Refining a minibinder against a bacterial ATP-dependent helicase

The surface covered on the target, a bacterial ATP-dependent helicase, was a patch of helices and loops where lysines and an arginine lay beside exposed hydrophobic side chains. A 73-residue minibinder met it with its first and third helices and an acidic tail. All structures and outcomes here are computed predictions, untested by experiment.

Target sequence: MSEETAKPKKKYYDYISVGNRTKQVAYFVEQHDKPVHLELFLKENPTTKTALIVKSKKTADALGLYLKEKAINAIVIHGNHRASQIEEAKGKFSADNEGLLITTSKIYEFLELSDIKRIINYDLPLEPESYFKTLRAVDETGESISFVSIDDEKMLETIELMMKYEMPKEEIEAFTHTALPKIQKKKKKPRHKKKKQKPNPYVPVEDSLK

Starting binder sequence: SEKAMFIYNLHLKLIEKVKEKGPNEPRGISLIKKGDDFIAKYRRTGKLDEKEMLDLADQMIDYIYEDEDDDNQ

A model of the two together, with the target as the first chain:
């Protein structure tokens, strides 16, 4: 059985060669602006088979809800989903040449997808190797897009050093950066919160898929 | 079958995850044994109990991907 995603190829995982093969673009955008930035990016660019990688299950769910409110269909997969939901969602996404999948880095690796035209690193991964692993399923005409907040800048620098290539930095004309509301300090740690006994996973809005 | 490959691939990821966490992972080790038993049963009988497979897969997914619950570093 062959992998559904491209197997690791020795040449493809030479970090320096990635800069010569795959179109890579970075957008500087702060974390709180990323949902609006994504919405504008999707409007300004052709619809194509896209896998969008986020840093956590929480981000995946929040983004899925945001996009649903904007009437943008997306399949959300992460580790809080049941195996049957993941299997079904993979099948739906694999059959959709213009679909949008929102998932986390390790689930993406497990899915072993193929024929991806666009990767959106909504967040850069915690490990630089994961950035290059996501490109295994992207064909030679595909692209990798990265949204880089202050929290992502160190990882961007690391990735660029590893491949000895600086990504072009672009801007979306219609996008306007917003300032955070003045909050005294950023020192407050997230407090423990009781989880709801049932998360509400975001599901595709395509009710005709049965 | 596709379902058999699904659980088999999860089992491989589970083994990798337990190795990453180290030798003191009794929950992970127990889950590996359940996976071994399920696969052995499938190999012996040629039959796959889908309810048992999905329940086991859910447990594996919870274990393998639990550290993606929030924005921890």
């Amino acid at each position: 059985m062959s992998e559904e995603t491209a197997k690791p190829k020795k040449k493809y995982y030479d970090y320096i060669s990635v800069g010569n093969r795959t179109k890579q673009v970075a957008y500087f955008v702060e974390q709180h602006d990323k949902p609006v930035h994504l919405e504008l990016f999707l409007k300004e660019n052709p619809t194509t088979k896209t896998a969008l990688i986020v840093k956590s299950k929480k981000t995946a769910d929040a983004l899925g809800l945001y996009l649903k409110e904007k009437a943008i269909n997306a399949i959300v997969i992460h580790g809080n989903h049941r195996a049957s939901q993941i299997e079904e969602a993979k099948g739906k996404f694999s059959a959709d040449n213009e679909g949008l999948l929102i998932t986390t880095s390790k689930i993406y690796e497990f899915l072993e997808l193929s024929d991806i035209k666009r990767i959106i690193n909504y967040d850069l991964p915690l490990e630089p190797e994961s950035y290059f692993k996501t490109l295994r399923a992207v064909d030679e005409t595909g692209e990798s897009i990265s949204f880089v907040s202050i929290d992502d800048e160190k990882m961007l620098e690391t990735i660029e050093l590893m491949m000895k290539y600086e990504m072009p930095k672009e801007e979306i004309e219609a996008f306007t950066h917003t300032a955070l509301p003045k909050i005294q300090k950023k020192k407050k740690k997230p407090r423990h919160k009781k989880k709801k006994q049932k998360p509400n996973p975001y599901v595709p809005v395509e009710d005709s898929l049965k | 079958s596709e379902k058999a490959m699904f659980i088999y691939n999860l089992h491989l990821k589970l083994i990798e995850k337990v190795k990453e966490k180290g030798p003191n992972e009794p929950r992970g080790i127990s889950l590996i044994k359940k996976g071994d038993d399920f696969i052995a049963k499938y190999r012996r009988t040629g039959k796959l109990d889908e309810k048992e497979m999905l329940d086991l897969a859910d447990q594996m997914i919870d274990y393998i991907y639990e550290d993606e619950d929030d924005d921890n570093q």

In the binder's first helix, Phe6 and Leu10 rested on target Phe110, while Lys3 paired with target Glu87. In the third, Asp58 formed a salt bridge with target Arg82, and Leu54, Ile61 and Tyr65 supplied packing. The tail's Glu68 and Asp69 both engaged target Lys57. This design was the first running best.

Round 1 changed the binder's methionine 5 to valine, phenylalanine 6 to histidine, leucine 10 to isoleucine and glutamate 66 to tyrosine: a probable large impairment. The model could no longer place the binder reliably. Disturbing the hydrophobic cover over target Phe110 may have contributed, but this round could not separate the mutations, and all were dropped.

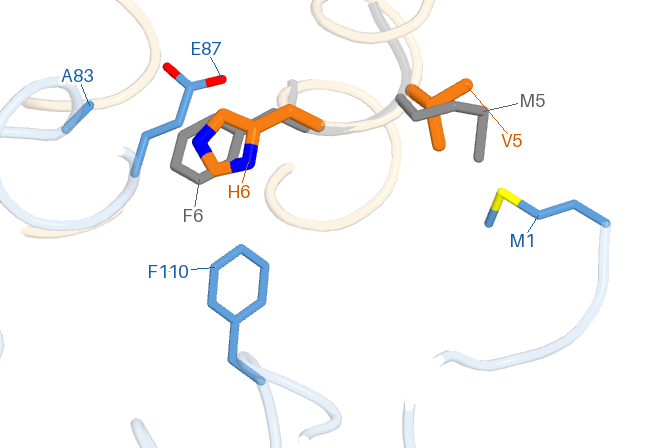
Phenylalanine 6 to histidine and methionine 5 to valine are overlaid on the earlier pose near target Ala83, Glu87 and Phe110, with old side chains gray, new ones orange and target residues blue. In every panel, a dashed line is a polar contact in that particular model; the text counts only contacts that most of the models share.

In round 2, glutamate 66 to phenylalanine was a large loss for predicted binding. Binder Glu66 had only grazed target Lys57, yet the variant had no dependable pose. An acid may suit this lysine-rich region better than an aromatic ring, which could also help explain round 1.

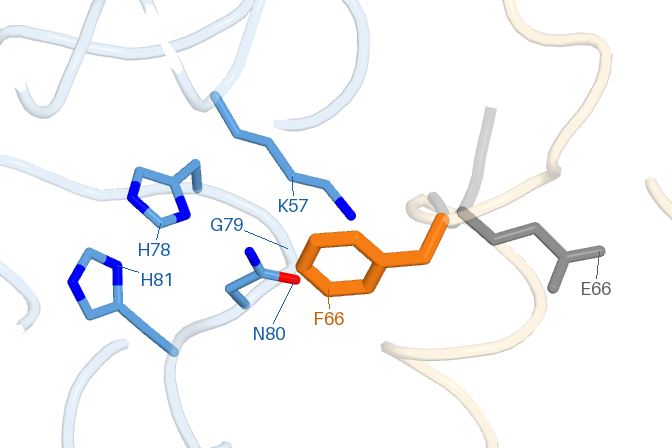
Glutamate 66 to phenylalanine is overlaid on the earlier pose near target Lys57, Asn80 and His81.

For modelled binding, round 3's isoleucine 7 to leucine was neutral. Neither side chain kept a lasting contact with the target from this first-helix position, and the starting design remained the running best.

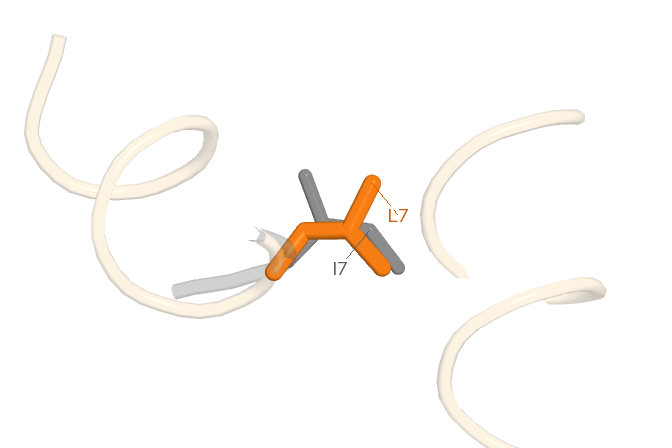
Isoleucine 7 to leucine is shown with no target residue close enough to draw.

Round 4 changed glutamate 68 to aspartate and aspartate 69 to asparagine. What followed was a predicted impairment, with an uncertain pose, and neither was kept. Binder Glu68 had hydrogen-bonded to target Thr104 and the backbones of Lys57 and Lys106, while binder Asp69 had a salt bridge to target Lys57. Shortening one acid and neutralizing the other plausibly loosened this anchor, though their shares were unknown.

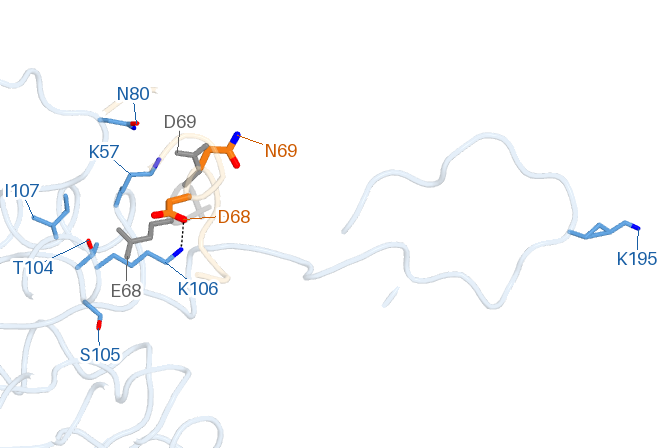
Glutamate 68 to aspartate and aspartate 69 to asparagine appear with target Lys57, Thr104 and Lys106.

Round 5 tried isoleucine 64 to threonine: a probable large improvement, and the new running best. Neither residue at this third-helix position touched the target consistently, so contacts did not explain the gain. A smaller, more polar side chain might have altered how the helix led into the tail.

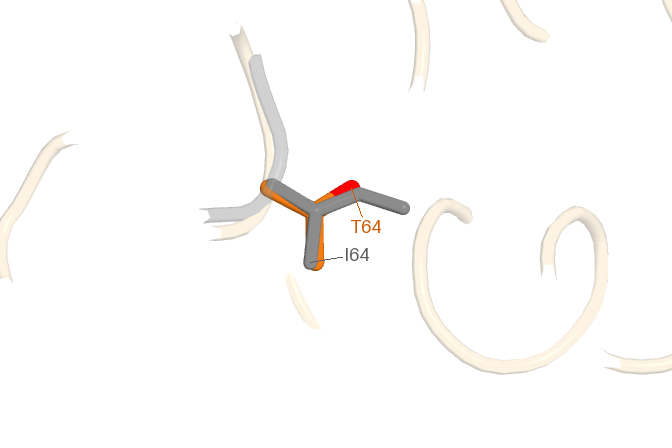
Isoleucine 64 to threonine is shown with no target residue within drawing distance.

In round 6, lysine 13 to phenylalanine with aspartate 70 to glutamate was a loss for computed binding. In the first helix, Lys13 had leaned on target Phe110, and the new ring also reached target Glu109. In the tail, Glu70 met target Lys58, where the aspartate had lacked a regular partner. Added contacts did not make a better design, and both mutations were discarded.

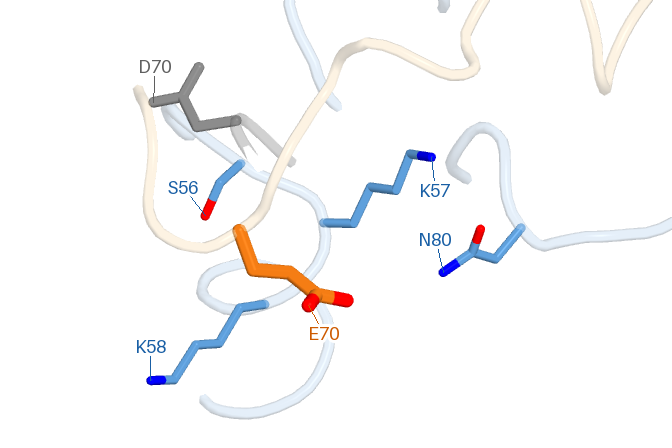
Aspartate 70 to glutamate appears near target Ser56, Lys57 and Lys58, with the old binder overlaid on the new pose.

For predicted binding, round 7's lysine 13 to phenylalanine alone was strongly detrimental. The ring again lay against target Glu109 and Phe110, but the binder shifted: its Asp69 stopped packing against target Lys57, and its Asp70 settled on target Ser56. By comparison, Glu70 seemed to have softened the damage in round 6. The round 5 design stayed.

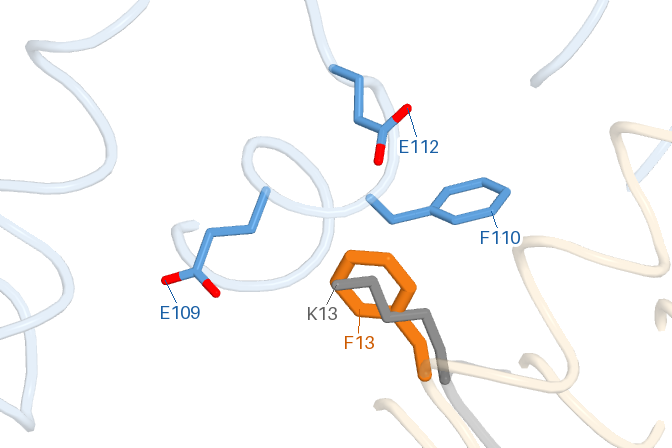
Lysine 13 to phenylalanine appears beside target Glu109, Phe110 and Glu112.

Round 8 changed glutamate 2 to serine and tyrosine 65 to phenylalanine. A predicted enhancement followed, and both joined the running best. Position 2 had no stable target contact before or after. Phe65 kept the tyrosine's backbone hydrogen bond to target Lys57 and its packing against target Lys106 and Ile107, and added Phe110. As the pose moved, binder Phe6, Asn9 and Lys13 gained packing against target Ile86, Phe110 and Glu109, respectively. Losing the hydroxyl may have suited this hydrophobic patch, but neither mutation was tried alone.

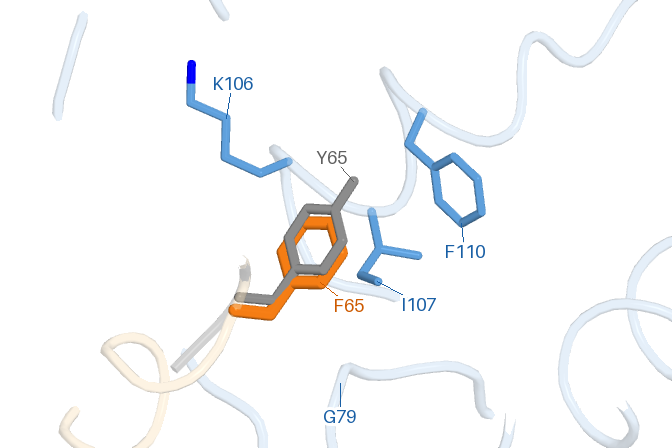
Tyrosine 65 to phenylalanine appears among target Gly79, Lys106, Ile107 and Phe110.

Round 9 tried phenylalanine 65 to threonine: a probable wash, so it was not adopted. Thr65 gave up packing against target Lys106 and Phe110, but touched Gly79 and added a hydrogen bond to Lys57. Elsewhere, binder Lys13 lost its salt bridge to target Glu109. The gains and losses apparently balanced.

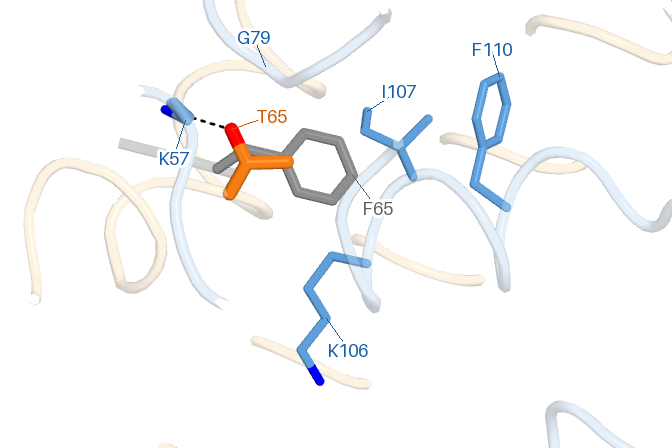
Phenylalanine 65 to threonine appears among target Lys57, Gly79, Ile107 and Phe110.

In round 10, asparagine 9 to lysine with aspartate 70 to glutamate was binding-neutral in the model. First-helix position 9 traded packing against target Phe110 for a salt bridge to Glu112, perhaps offset by repulsion from target Lys90. Position 70 only skimmed the target with either acid. Neither mutation was retained.

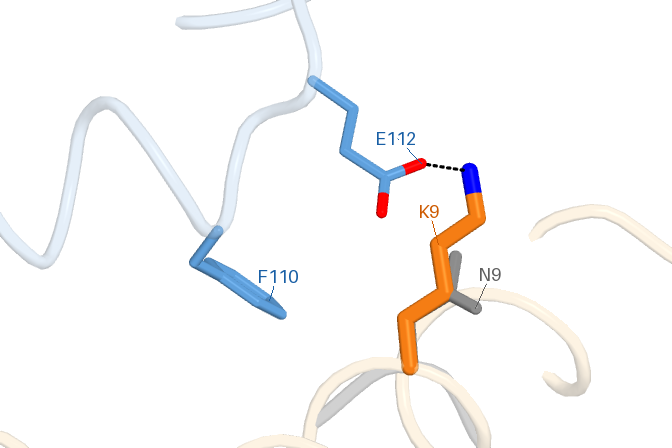
Asparagine 9 to lysine appears near target Phe110 and Glu112, with the old binder overlaid on the new pose.

For expected binding, round 11's aspartate 71 to asparagine was neutral. Neither residue had a persistent target partner, suggesting that this tail charge was dispensable. The running best was unchanged.

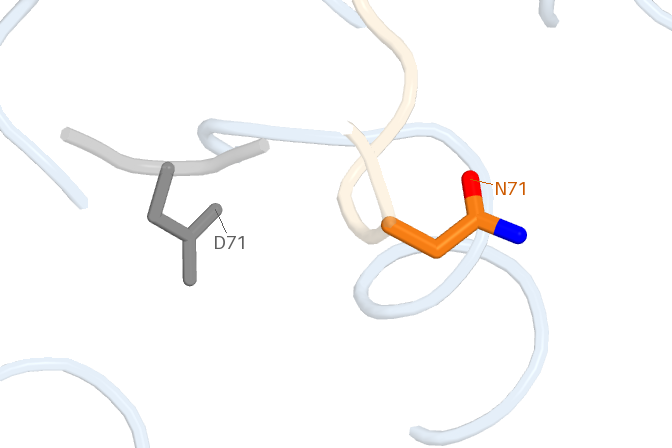
Aspartate 71 to asparagine is shown with the old binder overlaid on the new pose and no target residue near enough to draw.

Round 12 changed alanine 57 to phenylalanine. A severe predicted impairment followed, and alanine stayed. From the third helix, Ala57 had just brushed target Ala83. The ring pressed against that residue, while binder Leu54 lost its contact with it. The space was probably too tight for so much bulk.

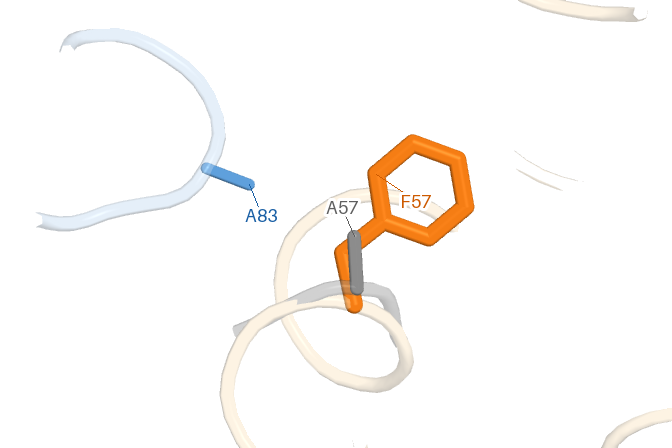
Alanine 57 to phenylalanine appears beside target Ala83.

Round 13 combined lysine 17 to arginine with phenylalanine 65 to threonine: a probable wash, leaving the running best in place. Thr65 repeated its trade from round 9. In the first helix, Lys17 had made no regular contact, and Arg17 only approached the like charge of target Lys106. Binder Lys13 again lost its salt bridge to target Glu109.

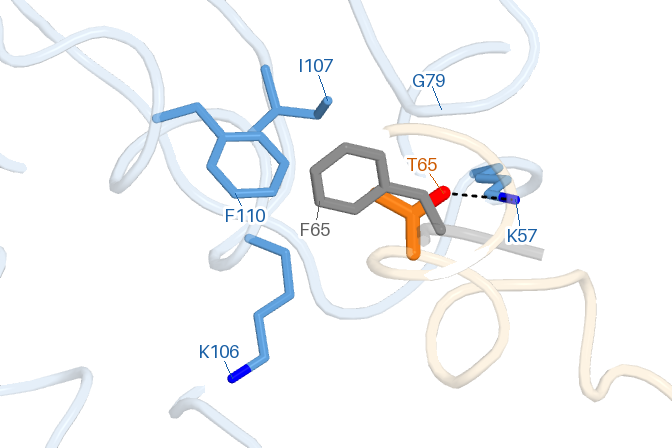
Phenylalanine 65 to threonine is drawn with target Lys57, Gly79, Lys106 and Ile107.

In round 14, lysine 13 to phenylalanine, lysine 17 to arginine, phenylalanine 65 to threonine and aspartate 70 to glutamate were together a gain for predicted binding, and all were carried forward. Phe13 lay against target Lys106, Glu109 and Phe110 without the lysine's repulsion from target Lys106 and Lys133. Arg17 took over the salt bridge to target Glu109, although it sat near Lys133. Thr65 hydrogen-bonded to target Lys57, binder Asp67 gained a salt bridge to target Lys106, and binder Glu70 stayed peripheral. Subsets of these mutations had been neutral or harmful, the harmful ones in an earlier running best, so the benefit probably depended on their combination.

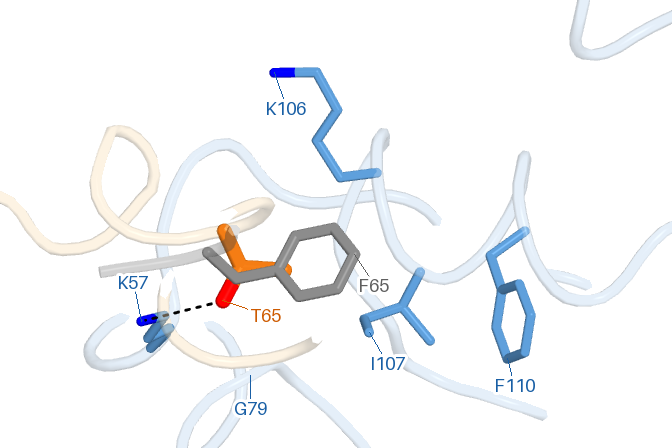
Phenylalanine 65 to threonine is shown beside target Lys57, Lys106, Ile107 and Phe110.

For modelled binding, round 15's phenylalanine 6 to tryptophan with phenylalanine 13 to tyrosine was detrimental, and was not kept. Trp6 still touched target Glu87 and Phe110 but lost Ala83. Tyr13 preserved its packing and added hydrogen bonds to target Glu109 and the Lys106 backbone. A poorer fit of the larger ring, or the cost of stripping water from the hydroxyl, may have outweighed those bonds.

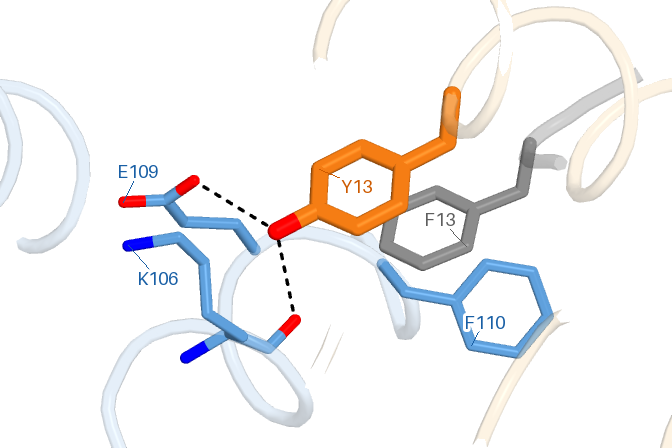
Phenylalanine 13 to tyrosine appears beside target Lys106, Glu109 and Phe110.

The best design overall came from round 14. It differed from the start by Ser2, Phe13, Arg17, Thr64, Thr65 and Glu70, and was predicted to bind far better, with a confidently modelled interface.

Final binder sequence: SSKAMFIYNLHLFLIERVKEKGPNEPRGISLIKKGDDFIAKYRRTGKLDEKEMLDLADQMIDYTTEDEDEDNQ

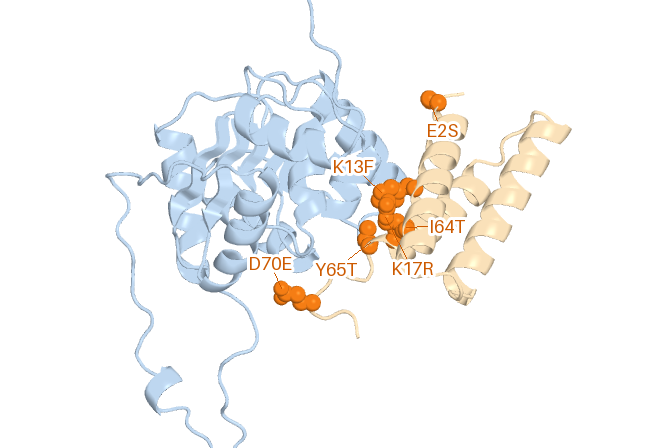
The whole final complex shows the target in pale blue, the binder in pale orange and the side chains that differ from the start as orange spheres.

Against this target, the predictions favored a hydrophobic center: binder Phe6, Leu10 and Phe13 around target Phe110, and binder Leu54 and Ile61 along the target stretch from Gly79 to Ile86. Around it they favored complementary charges, with binder Lys3, Arg17, Asp58 and Asp67 facing target Glu87, Glu109, Arg82 and Lys106, respectively, and binder Glu68 and Asp69 anchoring the tail. Threonine was strongly preferred to isoleucine at binder position 64, while position 65 accepted either a ring for packing or threonine for hydrogen bonding. The predictions disfavored aromatic bulk at binder positions 57 and 66, shortening Glu68 while neutralizing Asp69, enlarging the rings at 6 and 13 together, and introducing Phe13 without its accompanying mutations.